The target is a sequence from the FAR-RED ELONGATED HYPOCOTYL 3-like protein of Beta vulgaris subsp. vulgaris, possibly one domain of it: MLYPQGHRQISGLSPYAKKLVGELTTAHVKPRHIMKAIEGAFPSLKPNMRYIYNCRDMLRRERSEDRNAAQEFLHQAVQNNYLFWLDSDEMGRVTHTFIAHPTSVNLVSTYLHVIYIDAMYKTNKYLYPLVEIVGVKPTNKNFLVVWALLQHEDAESYRWMLSTLKNLIGCVTPNVIVSDRDLALCKYISEVFPTSAHLLCT
The starting binder, a minibinder of 82 residues, is the first working design: MEFSADNPEYYAKKTKDGAILNFGGQQGSMNLEELEAFLFIFAKDEKQAEETLKRLLKKLDKSKNGIVSMKEVFEIIEKVRQ

This is the structural model for those sequences.
């Protein structure tokens, strides 16, 4: 027997709050920061940290099942249009590349909630920062929007990337941007997207 | 407004030390290490990036004008991943 009348009230989260918990969990925001965001956005709710951990664990399992995002991105590059941007120095050498898929850009415009910016530094022999910009679907599954290859993890590189993203998505502004705690990235997120809430992940 | 890999303005062109990438009039040069790092974005691992670079350079050497379209580059990448 599974269904005493009071179980709905004990869960503590509205569908709207559950959606935000899911989106922030998919973006790797720490549970205590998710809790703070939920308490701020829905002050009448009294969410339970155990529930947030459980939602987060479930979504983490779903994200590992989406490990083929790069393969899908590549397949669509062969089949469809991609959007490419370059920046070069005064000697004509490429300093930055920015690659986006228009279907993913449309999905970001449709969902408008959360994007996640992940900078992968020194993860391979090439020593060039690779930045991924990822959107989150209502099903709490992520989808790749942008790959950016930057010459350096510095202020100019991040400003260029974020400005290119802003130009790409136009008048659409995400409600939440999640990033790592890189100080230059954090600064320019606030500059380029001043109306977006900025949260730190893991 | 959209640029695509099969657009003739999207290509790699052979240089002495690597290639020039052109993305619809935006262009710049990459040496071999930089080009391999670019190809690594799409590769499973460094071995695949190295193999993709080898095949790209061969195709650039054999091409009439030293030019390979970005569609052809992505086709090489996809084949190497298989």
């Amino acid at each position: 027997m599974l269904y005493p009348q009071g179980h709905r009230q004990i869960s503590g989260l509205s569908p709207y709050a559950k959606k935000l918990v899911g989106e922030l969990t998919t973006a790797h925001v720490k549970p205590r920061h998710i809790m703070k965001a939920i308490e701020g956005a829905f002050p009448s709710l009294k969410p339970n940290m155990r529930y947030i951990y459980n939602c987060r664990d479930m979504l983490r399992r779903e994200r590992s099942e989406d490990r083929n995002a790069a393969q899908e991105f590549l397949h669509q590059a062969v089949q469809n249009n991609y959007l490419f941007w370059l920046d070069s120095d005064e000697m004509g050498r490429v300093t930055h590349t920015f690659i986006a898929h228009p279907t993913s850009v449309n999905l970001v415009s449709t969902y408008l909630h959360v994007i996640y910016i992940d900078a992968m530094y020194k993860t391979n022999k090439y020593l060039y920062p690779l930045v991924e910009i990822v959107g989150v679907k209502p099903t709490n599954k992520n989808f790749l929007v942008v790959w950016a290859l930057l010459q350096h993890e510095d202020a100019e590189s991040y400003r260029w990337m974020l400005s290119t993203l802003k130009n790409l998505i136009g008048c659409v502004t995400p409600n939440v941007i999640v990033s790592d705690r890189d100080l230059a990235l954090c600064k320019y997120i606030s500059e380029v997207f001043p109306t977006s809430a900025h949260l730190l992940c893991t | 407004m959209e640029f695509s890999a099969d657009n003739p303005e999207y290509y790699a062109k052979k240089t002495k030390d690597g290639a020039i990438l052109n993305f619809g009039g935006q262009q710049g040069s990459m040496n071999l290490e930089e080009l391999e790092a670019f190809l690594f974005i799409f590769a499973k691992d460094e071995k695949q990036a190295e193999e993709t670079l080898k095949r790209l350079l061969k195709k650039l050497d054999k091409s009439k004008n030293g030019i390979v379209s970005m569609k052809e580059v992505f086709e090489i990448i996809e084949k190497v991943r298989q």

Every structure and every verdict on binding in this talk comes from computation; none of it has been measured in a laboratory.

Let's look at the site. The target offers a largely hydrophobic face built from strands, with Leu83, Phe84, Trp85, Leu86, Thr97, Ile99, Leu130, Trp147 and Leu149. Helix residues Phe73, Leu74 and Ala77 sit at one side. A loop running from Lys122 to Tyr126 adds positive charge at Lys125, and Arg93 adds more near Gly92 and Val94.

The binder's first helix lays Phe38, Ile41 and Phe42 on the hydrophobic face, while its Glu36 and Glu50 form salt bridges with Lys125. Its third strand pairs with the target's Gly92 and Val94 through Ser29. Its third helix brings Phe74 and Ile77 to the target's helix residues.

We begin with a double variant, p.Glu2Ala in the N-terminal loop and p.Glu78Leu in helix 3. It is predicted to be neutral, so the working design stays. Glu2 only grazes the target's Leu83, and alanine settles against it. Glu78 rests on Val78, whereas leucine also reaches Leu74 and His75. That is more hydrophobic contact, and the contacts don't explain why it brings no predicted gain.

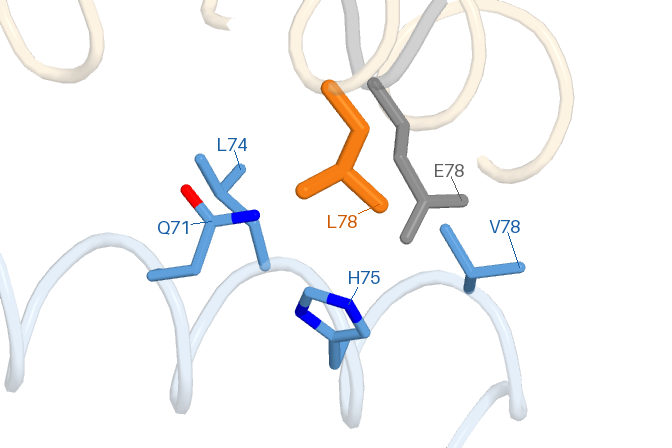
Binder mutation p.Glu78Leu, with the old side chain in gray, the new one in orange and target residues Gln71, Leu74, His75 and Val78 in blue. Here and below, any dashes link polar atoms that lie close in one sampled model; only those that persist from model to model count as bonds in the text.

Next come two mutations in helix 1, p.Glu34Ile and p.Ala37Tyr. Together they are predicted to be deleterious, and neither is kept. In the working design Glu34 lies near the target's Arg93 and Tyr128 with little contact, and Ala37 sits against Tyr126 and Tyr128. The variant has no reliably modelled placement, so its new contacts can't be read. Tyrosine is far larger than alanine and may not fit at 37, but the pair can't be separated.

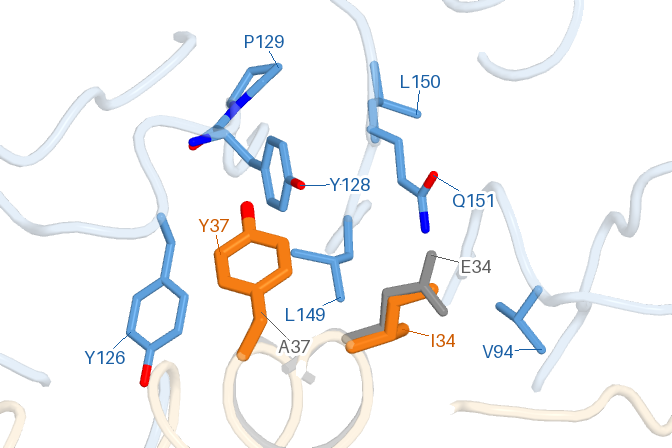
Binder mutations p.Ala37Tyr and p.Glu34Ile, near target residues Val94, Tyr126, Tyr128 and Leu149.

Now p.Ser29Leu in strand 3 joins p.Ala37Ile in helix 1. The modelled interaction gets weaker, and the working design is unchanged. Leucine keeps the backbone pairing with Gly92 and Val94 but loses the serine side chain's hydrogen bond to the backbone of Gly92, as a side chain with no polar group must. Isoleucine 37 adds contact with Leu149, yet Phe38 loses Thr97 and Phe42 loses Ile99. Either mutation could be responsible.

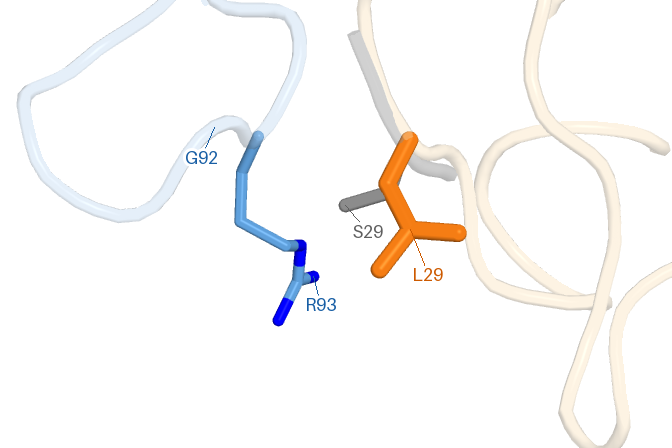
Binder mutation p.Ser29Leu beside target residues Gly92 and Arg93.

Consider p.Glu2Ser in the loop with p.Ile77Val in helix 3. This variant is predicted to be harmless, no better and no worse, and is set aside. Serine grazes Leu83 much as glutamate does, and valine still rests on Leu74. Valine is only slightly smaller than isoleucine and equally hydrophobic, which probably explains why so little changes there.

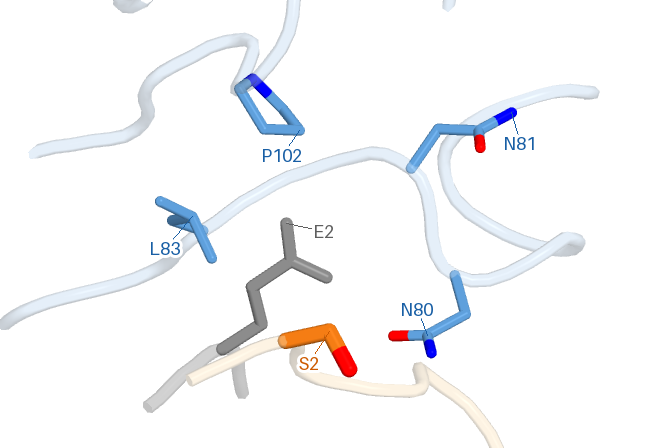
Binder mutation p.Glu2Ser, shown with target residues Asn80, Asn81, Leu83 and Pro102.

The next pair is p.Lys44His, in the loop after helix 1, and p.Glu46Gln, at helix 2. The prediction is again neutral, and neither mutation is carried forward. Lys44 has no steady partner, and histidine merely brushes Gln71. Glutamine 46 keeps the side-chain hydrogen bond to the backbone of Lys125 but no longer touches Tyr126. Glutamine is close to glutamate in size and still polar, which may be why the swap is tolerated despite the lost charge.

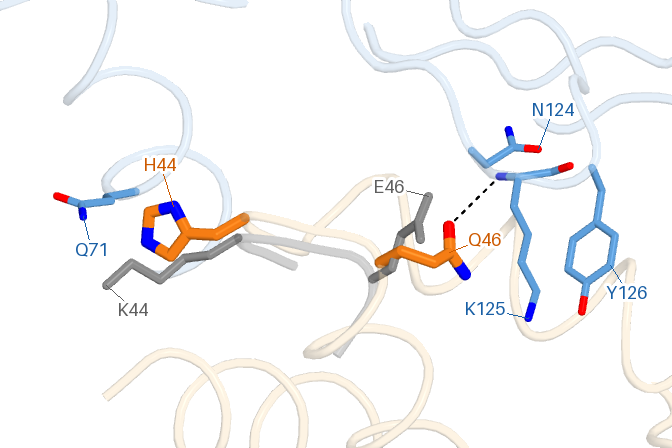
Binder mutations p.Glu46Gln and p.Lys44His, near target residues Gln71, Asn124, Lys125 and Tyr126.

Here p.Phe3Leu in the N-terminal loop comes with p.Glu34Arg in helix 1. The pair is predicted to be beneficial, and both mutations enter the working design. Residue 3 makes only light contact before and after. At 34 the change is larger: glutamate does little, while arginine hydrogen-bonds to the backbone of Thr95 and Leu149 and lies against Tyr128 and Leu149. Arginine's longer side chain plausibly helps it reach them, though the two mutations are not tested apart.

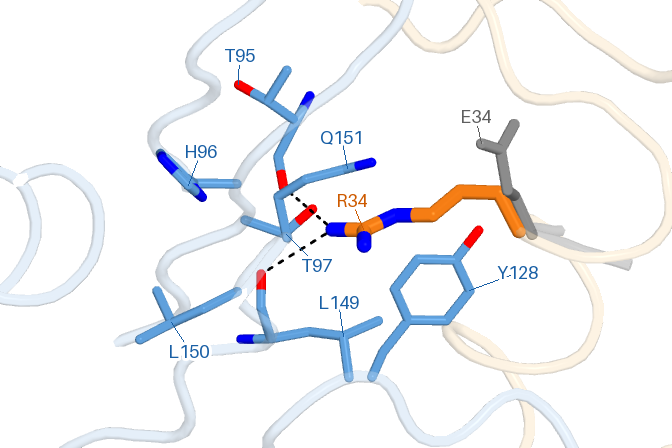
Binder mutation p.Glu34Arg among target residues Thr95, His96, Thr97, Tyr128 and Leu149.

Position 34 changes again, with p.Ala5Pro in the loop and p.Arg34Tyr in helix 1. The modelled interaction gets stronger, and the working design takes both. Proline 5 now rests on Asn80, which alanine only grazes. Tyrosine 34 keeps Tyr128 and Leu149, adds Val94 and Thr95, and hydrogen-bonds to Thr97 and to the backbone of Leu149. An aromatic ring with a hydroxyl suits a spot that is both hydrophobic and polar, a likely but unisolated reason for the gain.

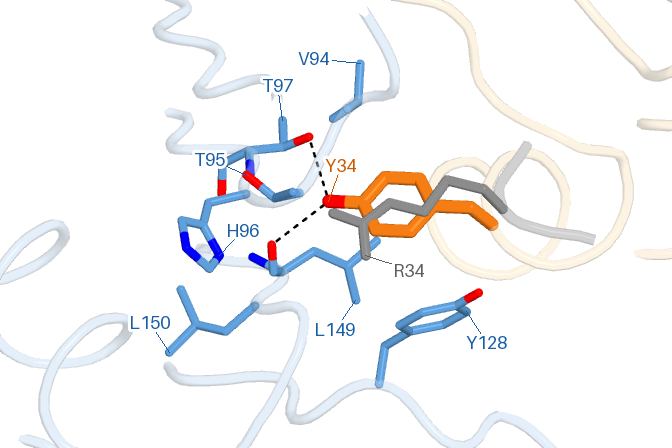
Binder mutation p.Arg34Tyr, with target residues Val94, Thr95, Thr97, Tyr128 and Leu149.

What about p.Gln26Lys in strand 3 with p.Ile41Leu in helix 1? Together they are predicted to be harmful, so the working design stands. Gln26 hydrogen-bonds to the backbone of Phe84 and Leu86 and lies on Trp85; lysine keeps only a light touch on Leu86. Leucine 41 holds Leu130 and Trp147 but gives up Leu149. The loss at 26 looks larger, since lysine adds a charge and keeps neither hydrogen bond, but the blame can't be assigned.

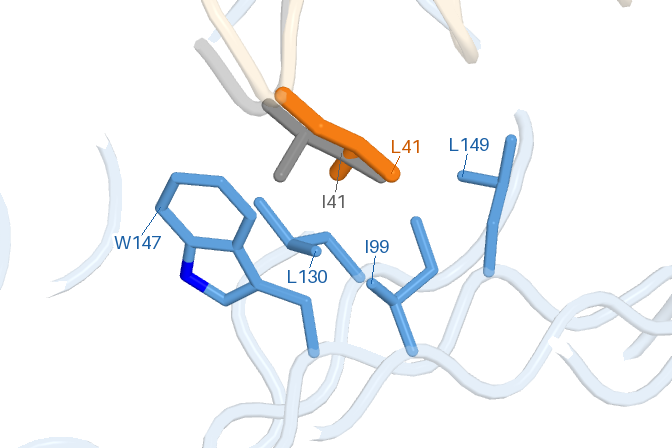
Binder mutation p.Ile41Leu, facing target residues Ile99, Leu130, Trp147 and Leu149.

A single mutation follows, p.Ala37Arg in the middle of helix 1. It is predicted to be deleterious and is not kept. Locally it seems productive: arginine touches Tyr126, Leu130 and Leu149 and hydrogen-bonds to the backbone of Tyr128. Elsewhere, Phe40 and Glu46 lose Asn124, and Glu46 loses its hydrogen bond to the backbone of Lys125. The bulky side chain may be disturbing its neighbors.

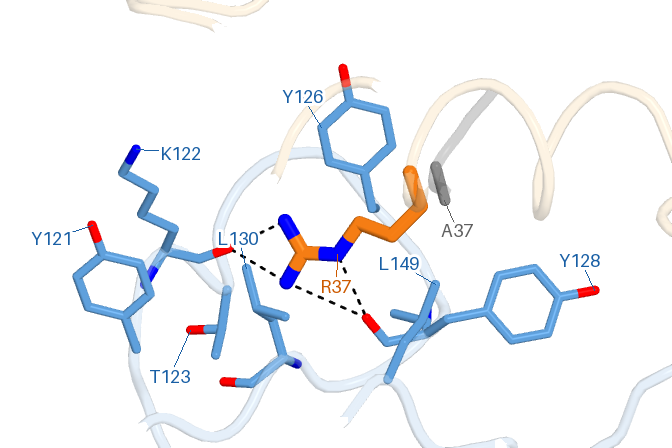
Binder mutation p.Ala37Arg, around target residues Lys122, Tyr126, Tyr128, Leu130 and Leu149.

Back in the N-terminal loop, p.Leu3Tyr stands alone. Its predicted effect is neutral, and leucine remains. Tyrosine turns light contacts into fuller ones with Asn81, Tyr82 and Phe84, and the backbone pairs with Tyr82. Why these additions don't improve the prediction is not clear from the contacts.

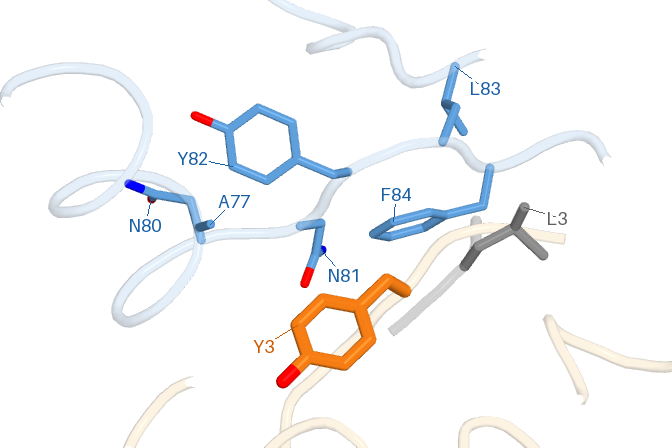
Binder mutation p.Leu3Tyr at target residues Asn80, Asn81, Tyr82, Leu83 and Phe84.

Then p.Phe42Tyr, also alone, near the end of helix 1. The modelled interaction gets much weaker, and phenylalanine stays. Phe42 rests on the target's Leu74, Tyr82 and Ile99; tyrosine keeps only Leu74, and Phe74 of the binder loses Phe84. The two side chains differ by one hydroxyl, so a polar group is probably unwelcome in this hydrophobic pocket.

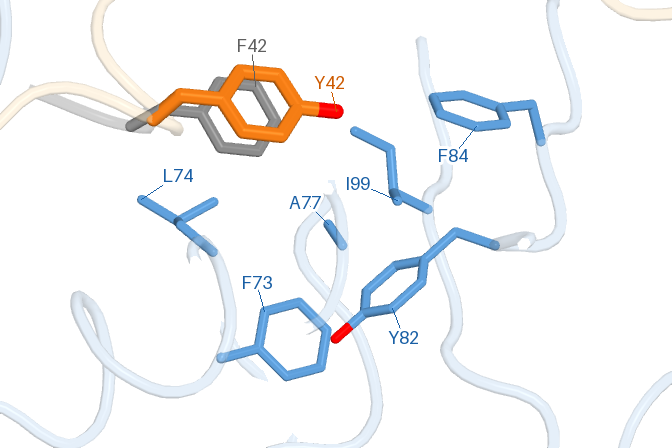
Binder mutation p.Phe42Tyr, with target residues Phe73, Leu74, Tyr82, Phe84 and Ile99.

Position 42 returns with p.Phe42Leu, alongside p.Ile77Arg in helix 3. This variant is predicted to be strongly deleterious, and the working design holds. Leucine 42 has no steady contact with the target, and arginine 77 loses the light touch on Leu74. Leucine is hydrophobic but smaller and lacks the ring, which may leave the pocket poorly filled. The arginine could contribute too.

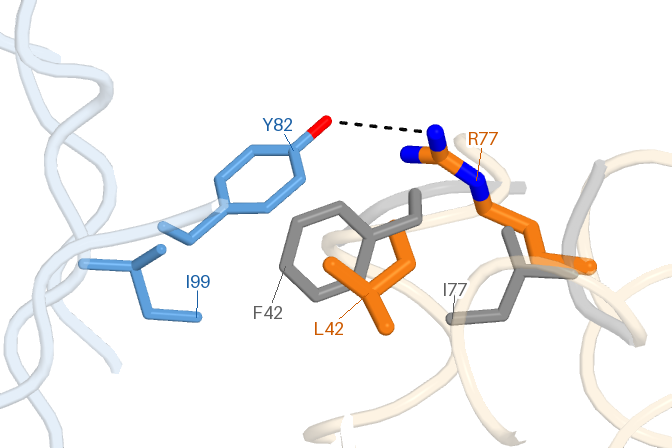
Binder mutations p.Phe42Leu and p.Ile77Arg, with the old binder laid onto the new pose and target residues Tyr82 and Ile99 drawn.

The same p.Phe42Leu now appears with p.Phe40Trp, two residues earlier in helix 1. Again the variant is predicted to be far more harmful than neutral, and nothing is carried forward. Tryptophan 40 leaves Asn124 for Leu130, while leucine 42 once more finds no steady partner. The shared loss at 42 fits the idea of an underfilled pocket, but this pair doesn't isolate it.

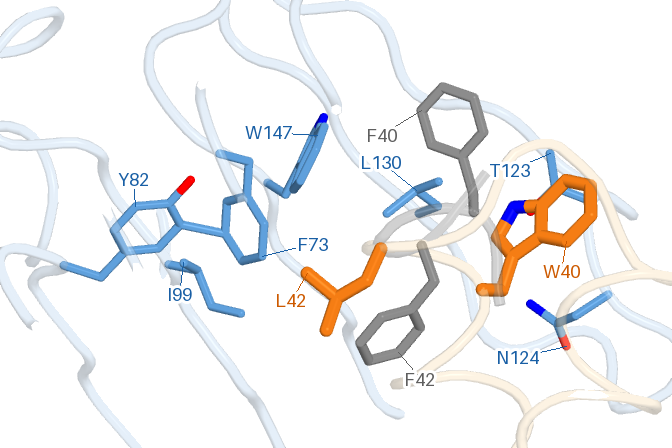
Binder mutations p.Phe42Leu and p.Phe40Trp, near target residues Tyr82, Ile99, Asn124, Leu130 and Trp147.

We return to strand 3 with p.Ser29Lys, paired with p.Arg81Lys in helix 3. The pair is predicted to be harmful, and serine and arginine remain. Lysine 29 keeps the backbone pairing with Gly92 and Val94, hydrogen-bonds to the backbone of Met91 and lies against Arg93. Lysine 81 still rests on Leu74. Two positive charges side by side, Lys29 and Arg93, may offset the added contact.

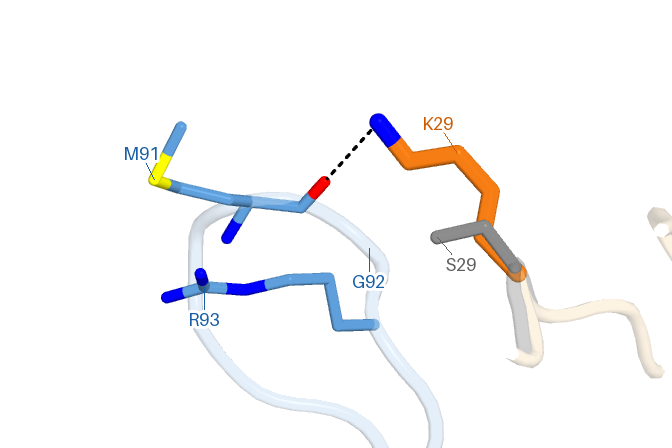
Binder mutation p.Ser29Lys, beside target residues Met91, Gly92 and Arg93.

The opposite charge comes next, in p.Ser29Glu alone. It is predicted to be beneficial, and glutamate joins the working design. The backbone pairing with Gly92 and Val94 survives, although serine's side-chain hydrogen bond to Gly92 is lost. Negative charge near Arg93 is a plausible reason for the gain, but no direct contact between the two is seen. Elsewhere, the backbones of Ser4 and Ile41 gain hydrogen bonds to Asn80 and Lys122.

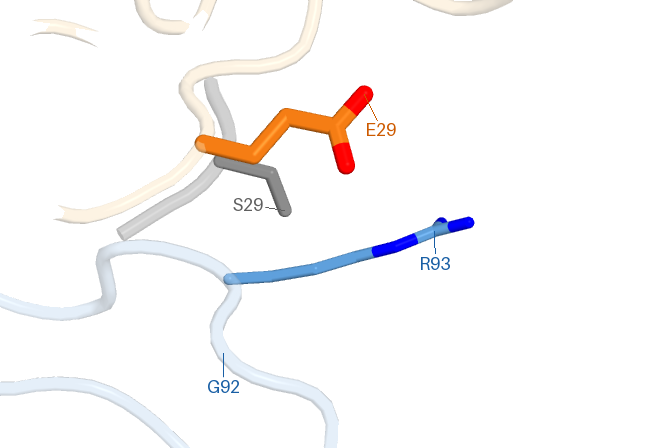
Binder mutation p.Ser29Glu, beside target residues Gly92 and Arg93.

Now p.Leu3Phe in the loop accompanies p.Tyr34Glu in helix 1. The modelled interaction gets far weaker, and neither change is kept. Phenylalanine 3 gains Leu83 and Phe84 but loses a backbone hydrogen bond to Asn80. Glutamate 34 retains only Tyr128, giving up Val94, Thr95, Leu149 and the hydrogen bonds to Thr97 and Leu149. Glutamate has no ring to cover this hydrophobic patch, a likely part of the loss.

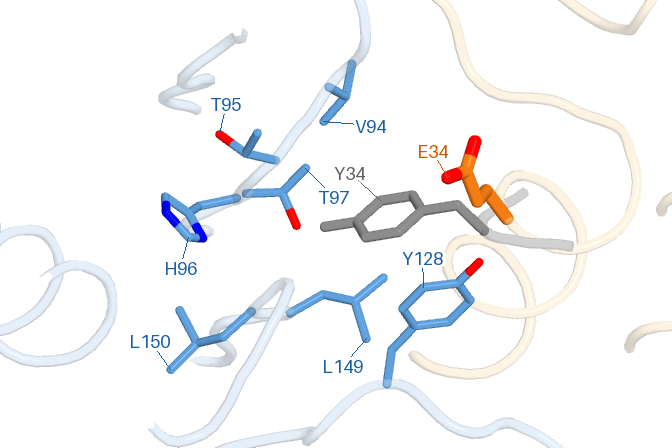
Binder mutation p.Tyr34Glu, among target residues Val94, Thr95, Thr97, Tyr128 and Leu149.

Finally, p.Gly28Leu in strand 3 is combined with p.Arg81Tyr in helix 3. Together they are predicted to be severely deleterious, and both are dropped. Gly28 passes close to the target's Leu86, Ser88, Gly92 and Val94, and Arg81 lies lightly near Asn68, Ala70, Gln71 and Leu74. The model gives no dependable placement for the variant, so no new contacts can be described. Leucine may be too bulky where glycine has no side chain, but tyrosine 81 can't be excluded as a cause.

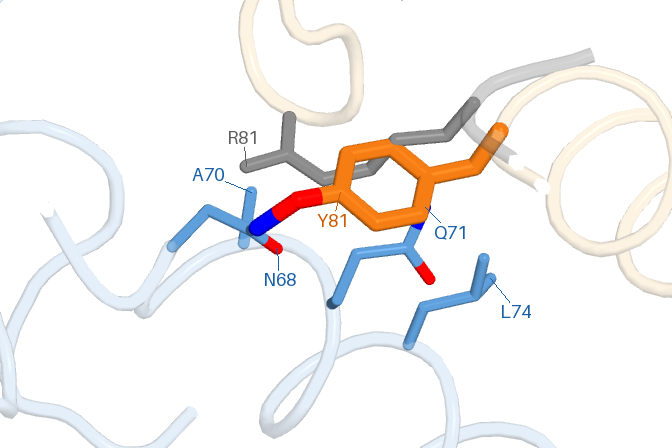
Binder mutation p.Arg81Tyr, near target residues Asn68, Ala70, Gln71 and Leu74.

The best design overall is therefore the one that carries p.Phe3Leu, p.Ala5Pro, p.Ser29Glu and p.Glu34Tyr, and it is predicted to bind far better than the starting binder: MELSPDNPEYYAKKTKDGAILNFGGQQGEMNLEYLEAFLFIFAKDEKQAEETLKRLLKKLDKSKNGIVSMKEVFEIIEKVRQ

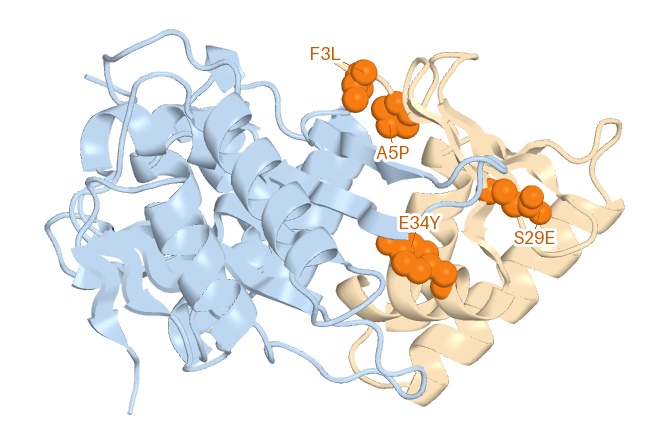
The whole final complex, with the target in pale blue, the binder in pale orange and the side chains that differ from the start as orange spheres.

So what does this target want from a binder? The predictions favor a helix that lays hydrophobic side chains across the strands. Position 42 calls for phenylalanine: tyrosine alone is predicted to be very costly, and leucine fares badly in both pairs that include it. Isoleucine serves well at 41, against Leu130, Trp147 and Leu149; leucine there is tested only beside a second change. Position 37 favors a small alanine, since arginine alone weakens the prediction and the larger tyrosine and isoleucine appear only in losing pairs.

At 34, a side chain that is both aromatic and able to hydrogen-bond looks best, beside Val94, Thr95, Thr97, Tyr128 and Leu149. Arginine also appears in an improved pair, while glutamate and isoleucine appear in weakened ones. At 29, the predictions favor a negative charge near Arg93, on a strand that keeps its backbone pairing with Gly92 and Val94; lysine and leucine there come only in harmful pairs.

Acidic residues at 36 and 50 answer Lys125 with salt bridges, and a polar side chain at 46 can hold that residue's backbone. Gln26 is worth keeping for its hydrogen bonds to the backbone of Phe84 and Leu86, and Gly28 is best left alone, though both rest on paired evidence. The outer positions 2, 44 and 78 seem tolerant. What to avoid, on these predictions, is polarity or lost volume at 42, bulk at 37, and positive charge beside Arg93.